# A nanobody against a YlxR family protein

The target is a YlxR family protein from a Deltaproteobacteria bacterium, and the binder is a nanobody (VHH) of 117 residues.

Target sequence: MRTSVGPMRTCVGCRQRDARAMLTRLTARDGRLHVDLDKRAPGRGAWVHARATCLEAFARRGGFVRSLRCVIPKPQRVALRASFSEVQA

Starting design: QVQLQESGGGLVQPGGSLRLSCAASGSLSGIDRMGWYRQAPGKQREPVAISPLFGPPKYAEPVKGRFTISRDNAQNKVYLQMNSLKPEDTAVYYCWLKDFLATEGSWGQGTQVTVSS

The two are predicted to dock like this:
Amino acid sequence: MRTSVGPMRTCVGCRQRDARAMLTRLTARDGRLHVDLDKRAPGRGAWVHARATCLEAFARRGGFVRSLRCVIPKPQRVALRASFSEVQA
Amino acid sequence: QVQLQESGGGLVQPGGSLRLSCAASGSLSGIDRMGWYRQAPGKQREPVAISPLFGPPKYAEPVKGRFTISRDNAQNKVYLQMNSLKPEDTAVYYCWLKDFLATEGSWGQGTQVTVSS
């Protein structure tokens, strides 16, 4: 039995390394956060698990995101967390 | 500003199928939620299928197993595949999405779906 492990990245929420395939890529342009679902946008990237605990931790941390080399305002980090599991039917 | 353009509505017999499409244009940071709502005559607009940014789609109970929402990220399109259509599915169907950084969602103009024998 084989487990294939691709490139590794660090989650900005939990700070643990995981396979790139298990993470959501984030980018920033002009201080505005973008979700890069295809993982193909140019430029610097940050990575996060798409789960409540990691998105919550990301929202609580300070605004400077080292891998993006910029401040991401708290409202944007909170908005990203709020997008998880809040589907109204 | 985000603009939505719907297509694919029409008249179909019971048991038939239709595929609705919605093309999104404008500046998007990432879609928080997207989906389809419908409004039958004399009724309030109601959710049909909602695809969150994270997690699986959710469907209104009357359409589960018959409707499927999907997205083409490369073309910024969202689809609603409607199978086994019933007369009670007759409504104006609206595309809706919310960018996770926006305060409000955006609506399409609506497309009429009529299921009649």
């Amino acid at each position: 039995m084989r487990t294939s492990v691709g490139p590794m990245r660090t989650c900005v929420g939990c700070r643990q390394r995981d396979a790139r395939a298990m993470l959501t890529r984030l980018t920033a342009r002009d201080g505005r956060l973008h979700v890069d679902l295809d993982k193909r946008a140019p430029g610097r990237g940050a990575w996060v698990h798409a789960r409540a605990t990691c998105l919550e931790a990301f929202a609580r941390r300070g605004g400077f995101v080292r891998s993006l080399r910029c401040v991401i305002p708290k409202p944007q980090r909170v908005a990203l967390r709020a997008s998880f599991s809040e589907v109204q039917a | 500003q985000v603009q939505l353009q719907e297509s694919g509505g029409g008249l179909v017999q019971p048991g038939g199928s239709l595929r609705l499409s919605c093309a999104a244009s404008g500046s998007l940071s990432g879609i928080d939620r997207m989906g389809w709502y419908r409004q039958a005559p004399g009724k309030q607009r109601e959710p049909v299928a909602i695809s969150p940014l994270f997690g699986p789609p959710k469907y209104a109970e009357p359409v589960k197993g018959r409707f499927t929402i999907s997205r083409d990220n490369a073309q910024n399109k969202v689809y609603l595949q409607m199978n086994s259509l019933k007369p009670e599915d007759t409504a104006v169907y609206y595309c809706w999405l919310k960018d996770f950084l926006a305060t409000e969602g955006s609506w399409g103009q609506g497309t009429q779906v009529t299921v009649s024998s």

The starting design engages the target with all three CDR loops. In CDR1, S29 lies along a target strand, hydrogen bonding to R32, resting against H34 and pairing backbone to backbone with V35. Binder D32 touches target S83. In CDR2, L53 meets target V35, L37 and S83, while F54 sits among target T24, A50, L55, L80 and F84. In CDR3, F100 contacts target L33, V35, A79 and L80, and L101 reaches target Q76. Framework residue N73 leans on target L37.

Nothing here is measured: both structures and outcomes are computational predictions. Numbering is sequential along each chain and follows no antibody scheme. All substitutions are in the binder, and each mutant is compared with its template, the best design so far.

## S29I and L53R

S29I with L53R: no appreciable change in predicted binding. I29 lies against target R32 and H34 but lacks the serine's hydrogen bonds. R53 leaves the leucine's partners, target V35, L37 and S83, for A82. The nanobody adopts a different pose, which may offset these losses. The starting design remains the template.

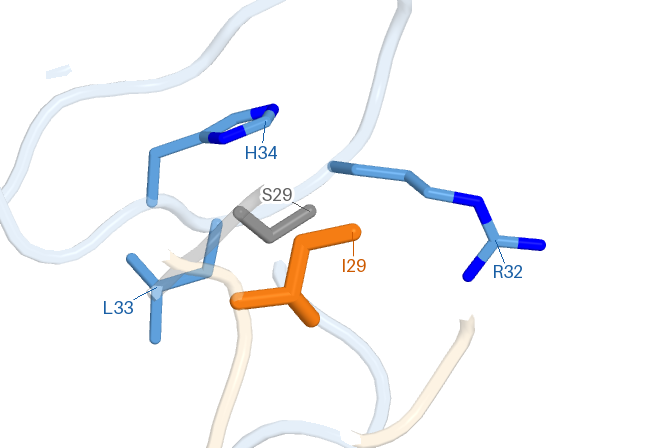
S29I beside target R32, L33 and H34, with the old side chain in gray, the new one in orange and target residues in blue. Only one of the repeated predictions is pictured each time, with dashes for its possible hydrogen bonds; only those that persist from model to model count as bonds in the text.

## D32F, L53W and F54Y

When introduced together, D32F, L53W and F54Y are predicted to impair binding. In the template these positions cover target S83 and the largely nonpolar surface around V35, L37 and F84. All three side chains grow, so crowding is plausible, but the mutant cannot be placed reliably and no single substitution can be blamed.

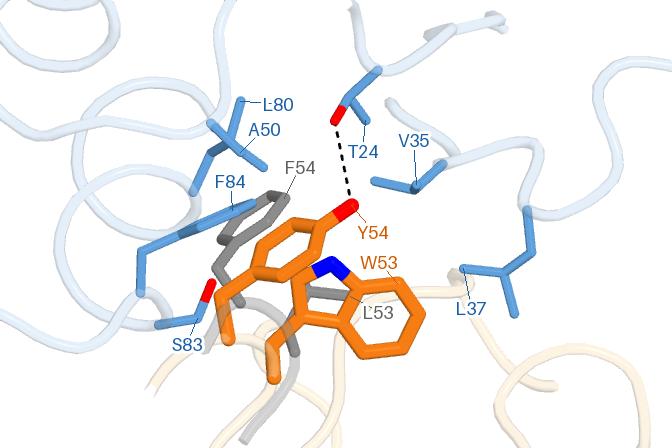
F54Y and L53W with target T24, V35, L37, A50, L80, S83 and F84.

## F54T

With F54T present, the binder's hold on the target is expected to loosen. The template's phenyl ring lies among target T24, A50, L55, L80 and F84, a span that threonine is probably too short to cover. No dependable pose emerges, suggesting that the starting arrangement relies on this packing.

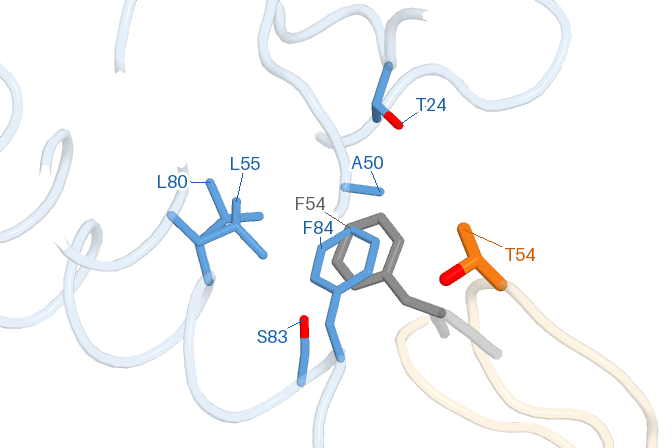
F54T with target T24, A50, L55, L80, S83 and F84.

## F54K and K58R

The predicted effect of F54K and K58R, judged against the template, is a large reduction in binding. Lysine would bring a charge into the mostly hydrophobic surroundings of binder F54, whereas binder K58 has no stable contact to lose. Position 54 is thus the likelier cause, although the substitutions are not separated and the new contacts are uncertain.

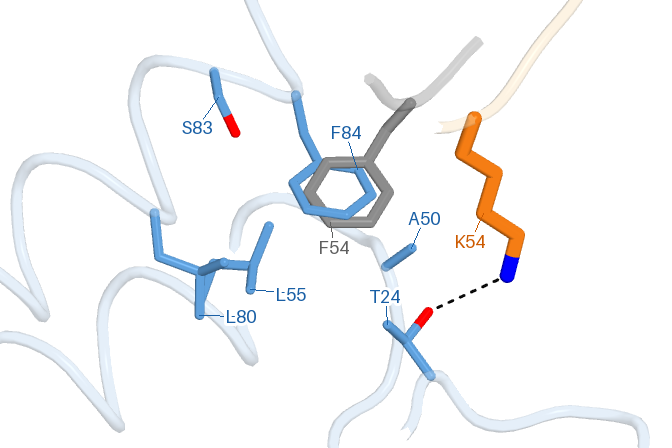
F54K with target T24, A50, L55, L80, S83 and F84.

## D32R, R33K and L53Y

Introduce D32R, R33K and L53Y, and the result is an improvement in predicted binding. Binder R32 keeps the aspartate's contact with target S83 and adds a hydrogen bond to its backbone, as suits a long side chain rich in donors. Y53 retains target L37 and exchanges V35 and S83 for the aromatic F84. K33 grazes target A89, where the former arginine had no lasting partner.

The pose also shifts. Binder S27 and F100 gain backbone hydrogen bonds to target R32 and S83 respectively, and S29 bonds to the backbone of target L33. Binder F54 withdraws from target T24, L55 and L80. The added hydrogen bonds may outweigh that lost packing, but the credit belongs to the set. This mutant becomes the template.

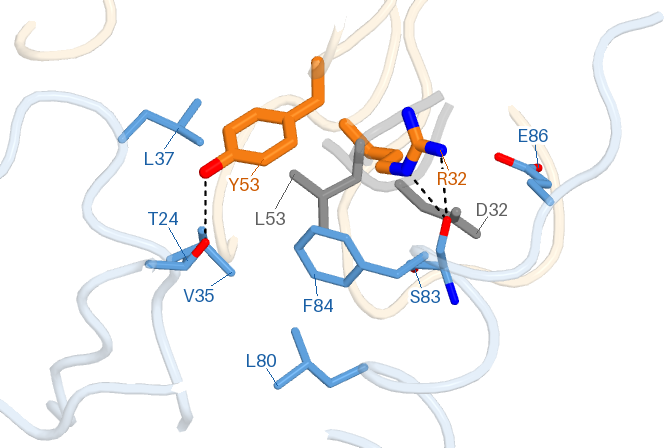
L53Y and D32R with target V35, L37, S83, F84 and E86 among the surrounding residues.

## S29G, F54I and F100S

S29G, F54I and F100S: a much worse binder in the prediction, with no trustworthy pose. Glycine removes the hydroxyl that S29 offers to target R32 and the L33 backbone. Isoleucine replaces a ring touching target A50 and F84, and serine removes the ring lying on target V35, L37 and F84. Losing polar and nonpolar anchors at once could explain the decline.

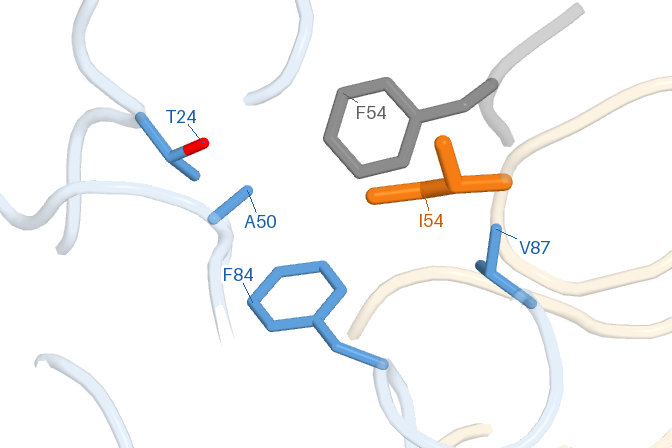
F54I with target T24, A50, F84 and V87.

## Y53F and F100I

When introduced into the template, Y53F and F100I severely impair modelled binding. Both original rings contact target L37 and F84, and F100 also reaches V35. The mutant lacks the tyrosine hydroxyl and has a branched aliphatic group in place of the flat ring at 100. Either change could matter, and its placement is too uncertain to distinguish them.

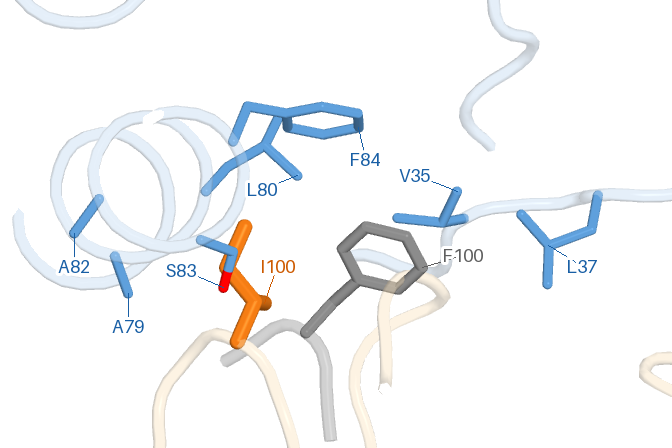
F100I, overlaid on the template's pose, with target V35, L37, A79, L80, A82, S83 and F84.

## L101M

Provided L101M is present, the binder's hold is predicted to loosen greatly. L101 fits between target R32 on the strand and Q76, A79 and L80 on the helix. Methionine is also hydrophobic, but it is unbranched and more flexible, so leucine's shape may be what counts. With no reliable pose for the mutant, the contacts do not account for so large an effect.

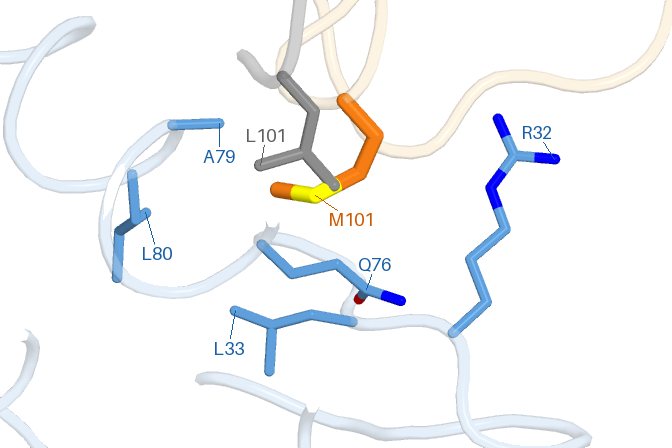
L101M with target R32, L33, Q76, A79 and L80.

## F54N

The computed effect of F54N on binding, relative to the template, is an improvement. F54 by now touches only target A50 and F84, and N54 makes no persistent contact, so the contacts do not explain the gain. Perhaps the shifted pose leaves this position exposed enough to favor a polar amide. That would reconcile the result with F54T, which removes the ring from a pose in which it is more extensively packed. F54N is carried forward.

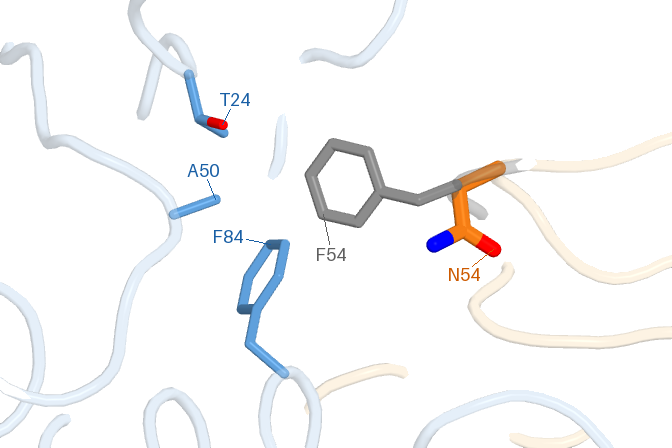
F54N with target T24, A50 and F84.

## L28V, I31V and F100L

Introduce L28V, I31V and F100L, and what follows is a steep decline in predicted binding. In the template, L28 makes a backbone hydrogen bond to target H34, I31 brushes target L37, and F100 covers target V35, L37 and F84. Each replacement is hydrophobic but smaller, and might leave a gap or alter a loop's shape. The mutant settles into no clear position that would show which.

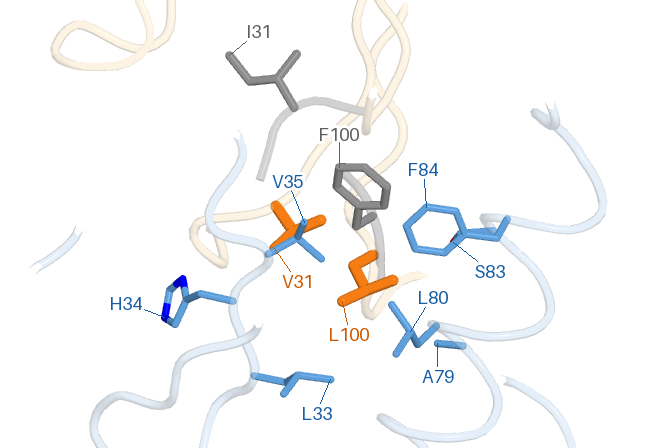
F100L and I31V with target L33, H34, V35, A79, L80, S83 and F84.

## S27G, S29Y and K98R

S27G, S29Y and K98R: a far weaker binder, as modelled. G27 keeps the backbone hydrogen bond to target R32 but no longer packs against it. Y29 preserves the backbone pairing with target V35 and lies against R32 and Q76, giving up the serine's bonds to R32 and L33. R98 maintains the lysine's salt bridge to target E86.

Elsewhere, binder L28 loses its backbone bond to target H34, and binder D99 its salt bridge to target R32. The pattern suggests that the CDR1 changes disturb a polar network along the strand, which the tyrosine's packing cannot replace.

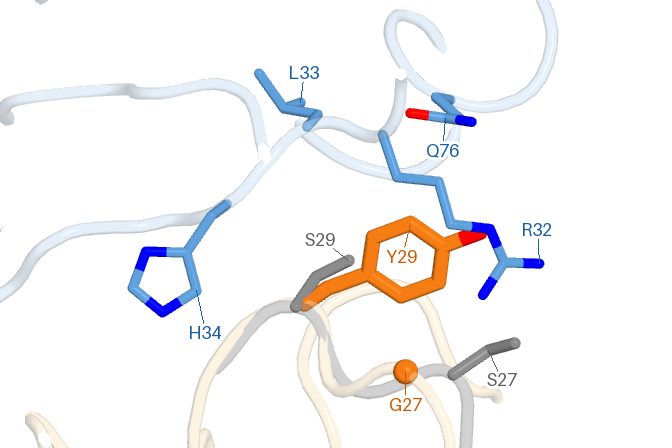
S29Y and S27G with target R32, L33, H34 and Q76.

## R32W, Y53I and K98R

When placed in this binder, R32W, Y53I and K98R are expected to impair binding sharply. Binder R32 hydrogen bonds to the backbone of target S83 and E86, a role that tryptophan is poorly equipped to copy. Isoleucine removes the ring beside target L37 and F84, while K98R conserves the charge facing target E86. The first two seem the likelier causes, though no credible pose supports the inference.

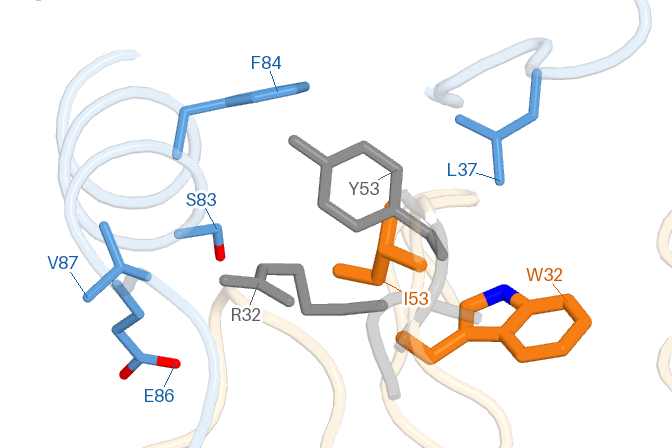
Y53I and R32W, overlaid on the template's pose, with target L37, S83, F84, E86 and V87.

## S27D, G30R and F100L

With S27D, G30R and F100L in place, the predicted hold loosens markedly, and the binding geometry is unresolved. Template S27 contacts target R32, and G30 just reaches target V35, where an arginine may not fit. F100L again removes the ring from target V35, L37 and F84. Its presence in another weakened mutant casts suspicion on it without isolating its effect.

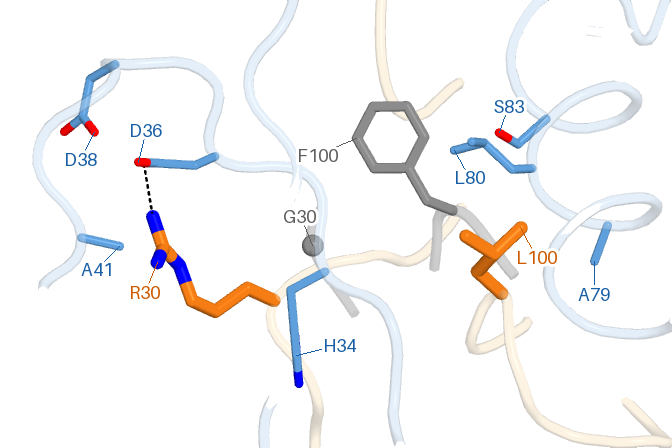
F100L and G30R with target H34, D36, D38, A41, A79, L80 and S83.

## P52L and G55N

Judged against the template, the effect of P52L and G55N is an improvement in predicted binding. Neither original residue has a stable target contact. L52 now lies along target E86, V87 and Q88 and makes a backbone hydrogen bond to Q88, which N55 also touches.

Binder P56 gains a backbone bond to target Q88, K58 packs against the same residue, and K33 forms a salt bridge with target E86. Binder R32 loses its bond to the backbone of target S83. Replacing proline and glycine adds side-chain surface and may reshape CDR2 to suit the target's C-terminal tail. Both substitutions enter the template, their separate contributions unknown.

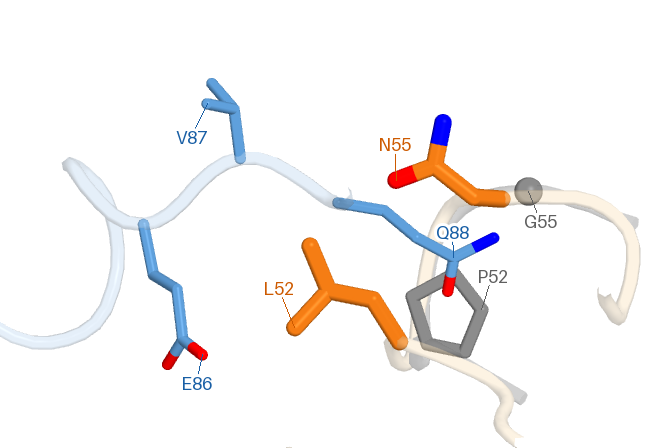
P52L and G55N with target E86, V87 and Q88.

## R32F

Introduce R32F, and computed binding falls steeply. In this template binder R32 rests on target S83 and forms a salt bridge with E86. Phenylalanine offers bulk without charge or hydrogen bond donors. The mutant has no well-defined pose, but this lone substitution suggests that the arginine's polar end is important.

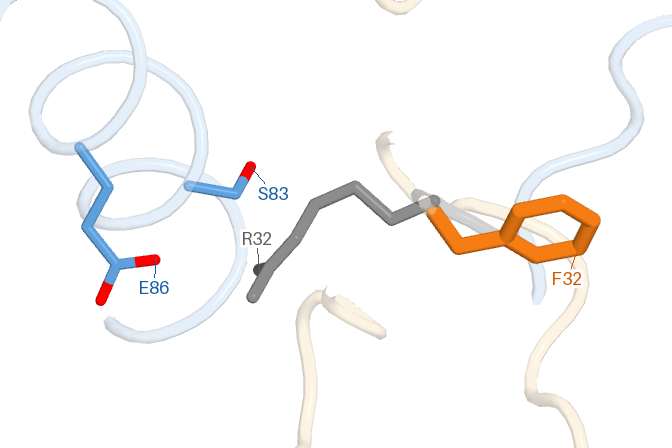
R32F with target S83 and E86.

## F100Y

F100Y: a much poorer binder by prediction. The only addition is a hydroxyl on the ring that contacts target V35, L37 and F84. It may crowd this nonpolar patch or be buried without a hydrogen bond partner, although the mutant cannot be positioned well enough to tell.

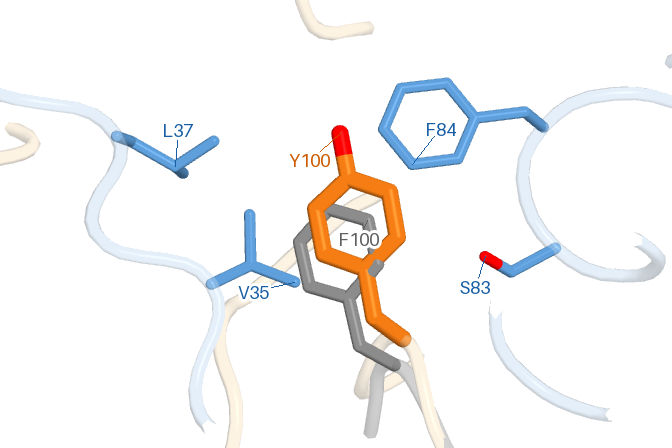
F100Y with target V35, L37, S83 and F84.

## R32P and F100R

When introduced together, R32P and F100R are predicted to impair binding heavily, leaving no convincing pose. Proline cannot form the salt bridge to target E86 and constrains the CDR1 backbone. Arginine at 100 would press a charge against target V35, L37 and F84. Either mismatch could contribute, and the template is retained.

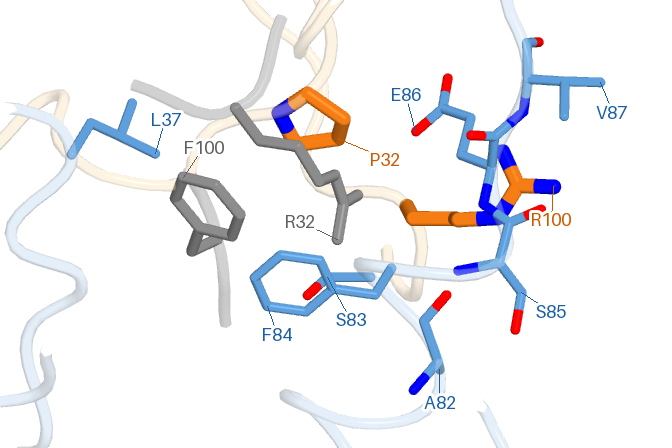
F100R and R32P, overlaid on the template's pose, with target L37, S83, F84 and E86 among the surrounding residues.

## The resulting design

The best design carries D32R, R33K, P52L, L53Y, F54N and G55N. It is predicted to bind far better than the starting design, and its interface is modelled with moderate confidence.

Final sequence: QVQLQESGGGLVQPGGSLRLSCAASGSLSGIRKMGWYRQAPGKQREPVAISLYNNPPKYAEPVKGRFTISRDNAQNKVYLQMNSLKPEDTAVYYCWLKDFLATEGSWGQGTQVTVSS

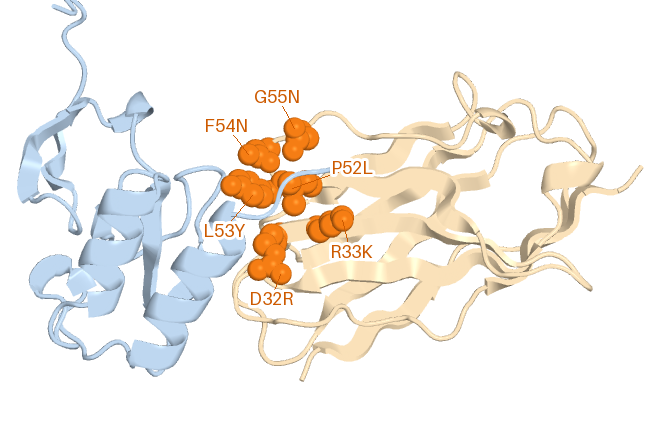
The whole final complex, with the target in pale blue, the binder in pale orange and side chains that differ from the start as orange spheres.

## What this target wants from a binder

The predictions favor a closely fitted hydrophobic center. Target V35, L37 and F84 take phenylalanine at binder position 100, with Y53 alongside on L37 and F84. Target Q76, A79 and L80 take leucine at 101. Even F100Y and L101M, each made alone, are strongly disfavored. The evidence for tyrosine at 53 comes only from combined substitutions.

Along the target strand from R32 to V35, the favored design makes backbone hydrogen bonds through binder S27, L28 and S29. The small hydroxyl side chain at 29 adds further bonds, and binder D99 pairs with target R32. Nearby, framework N73 hydrogen bonds to target D38.

At the target's tail, the predictions favor positive charge opposite E86, supplied by binder R32 and K33, and a CDR2 bearing L52 and N55 against Q88. Position 54 depends on context: phenylalanine is preferred to threonine in the starting pose, but asparagine is preferred to phenylalanine after the shift.

In this arrangement, the predictions argue against exchanging binder R32 for a nonpolar residue, adding polarity or charge at 100, and changing the shape of the side chain at 101. Less directly, they also argue against shrinking F100 or placing bulky residues where CDR1 runs along the target strand.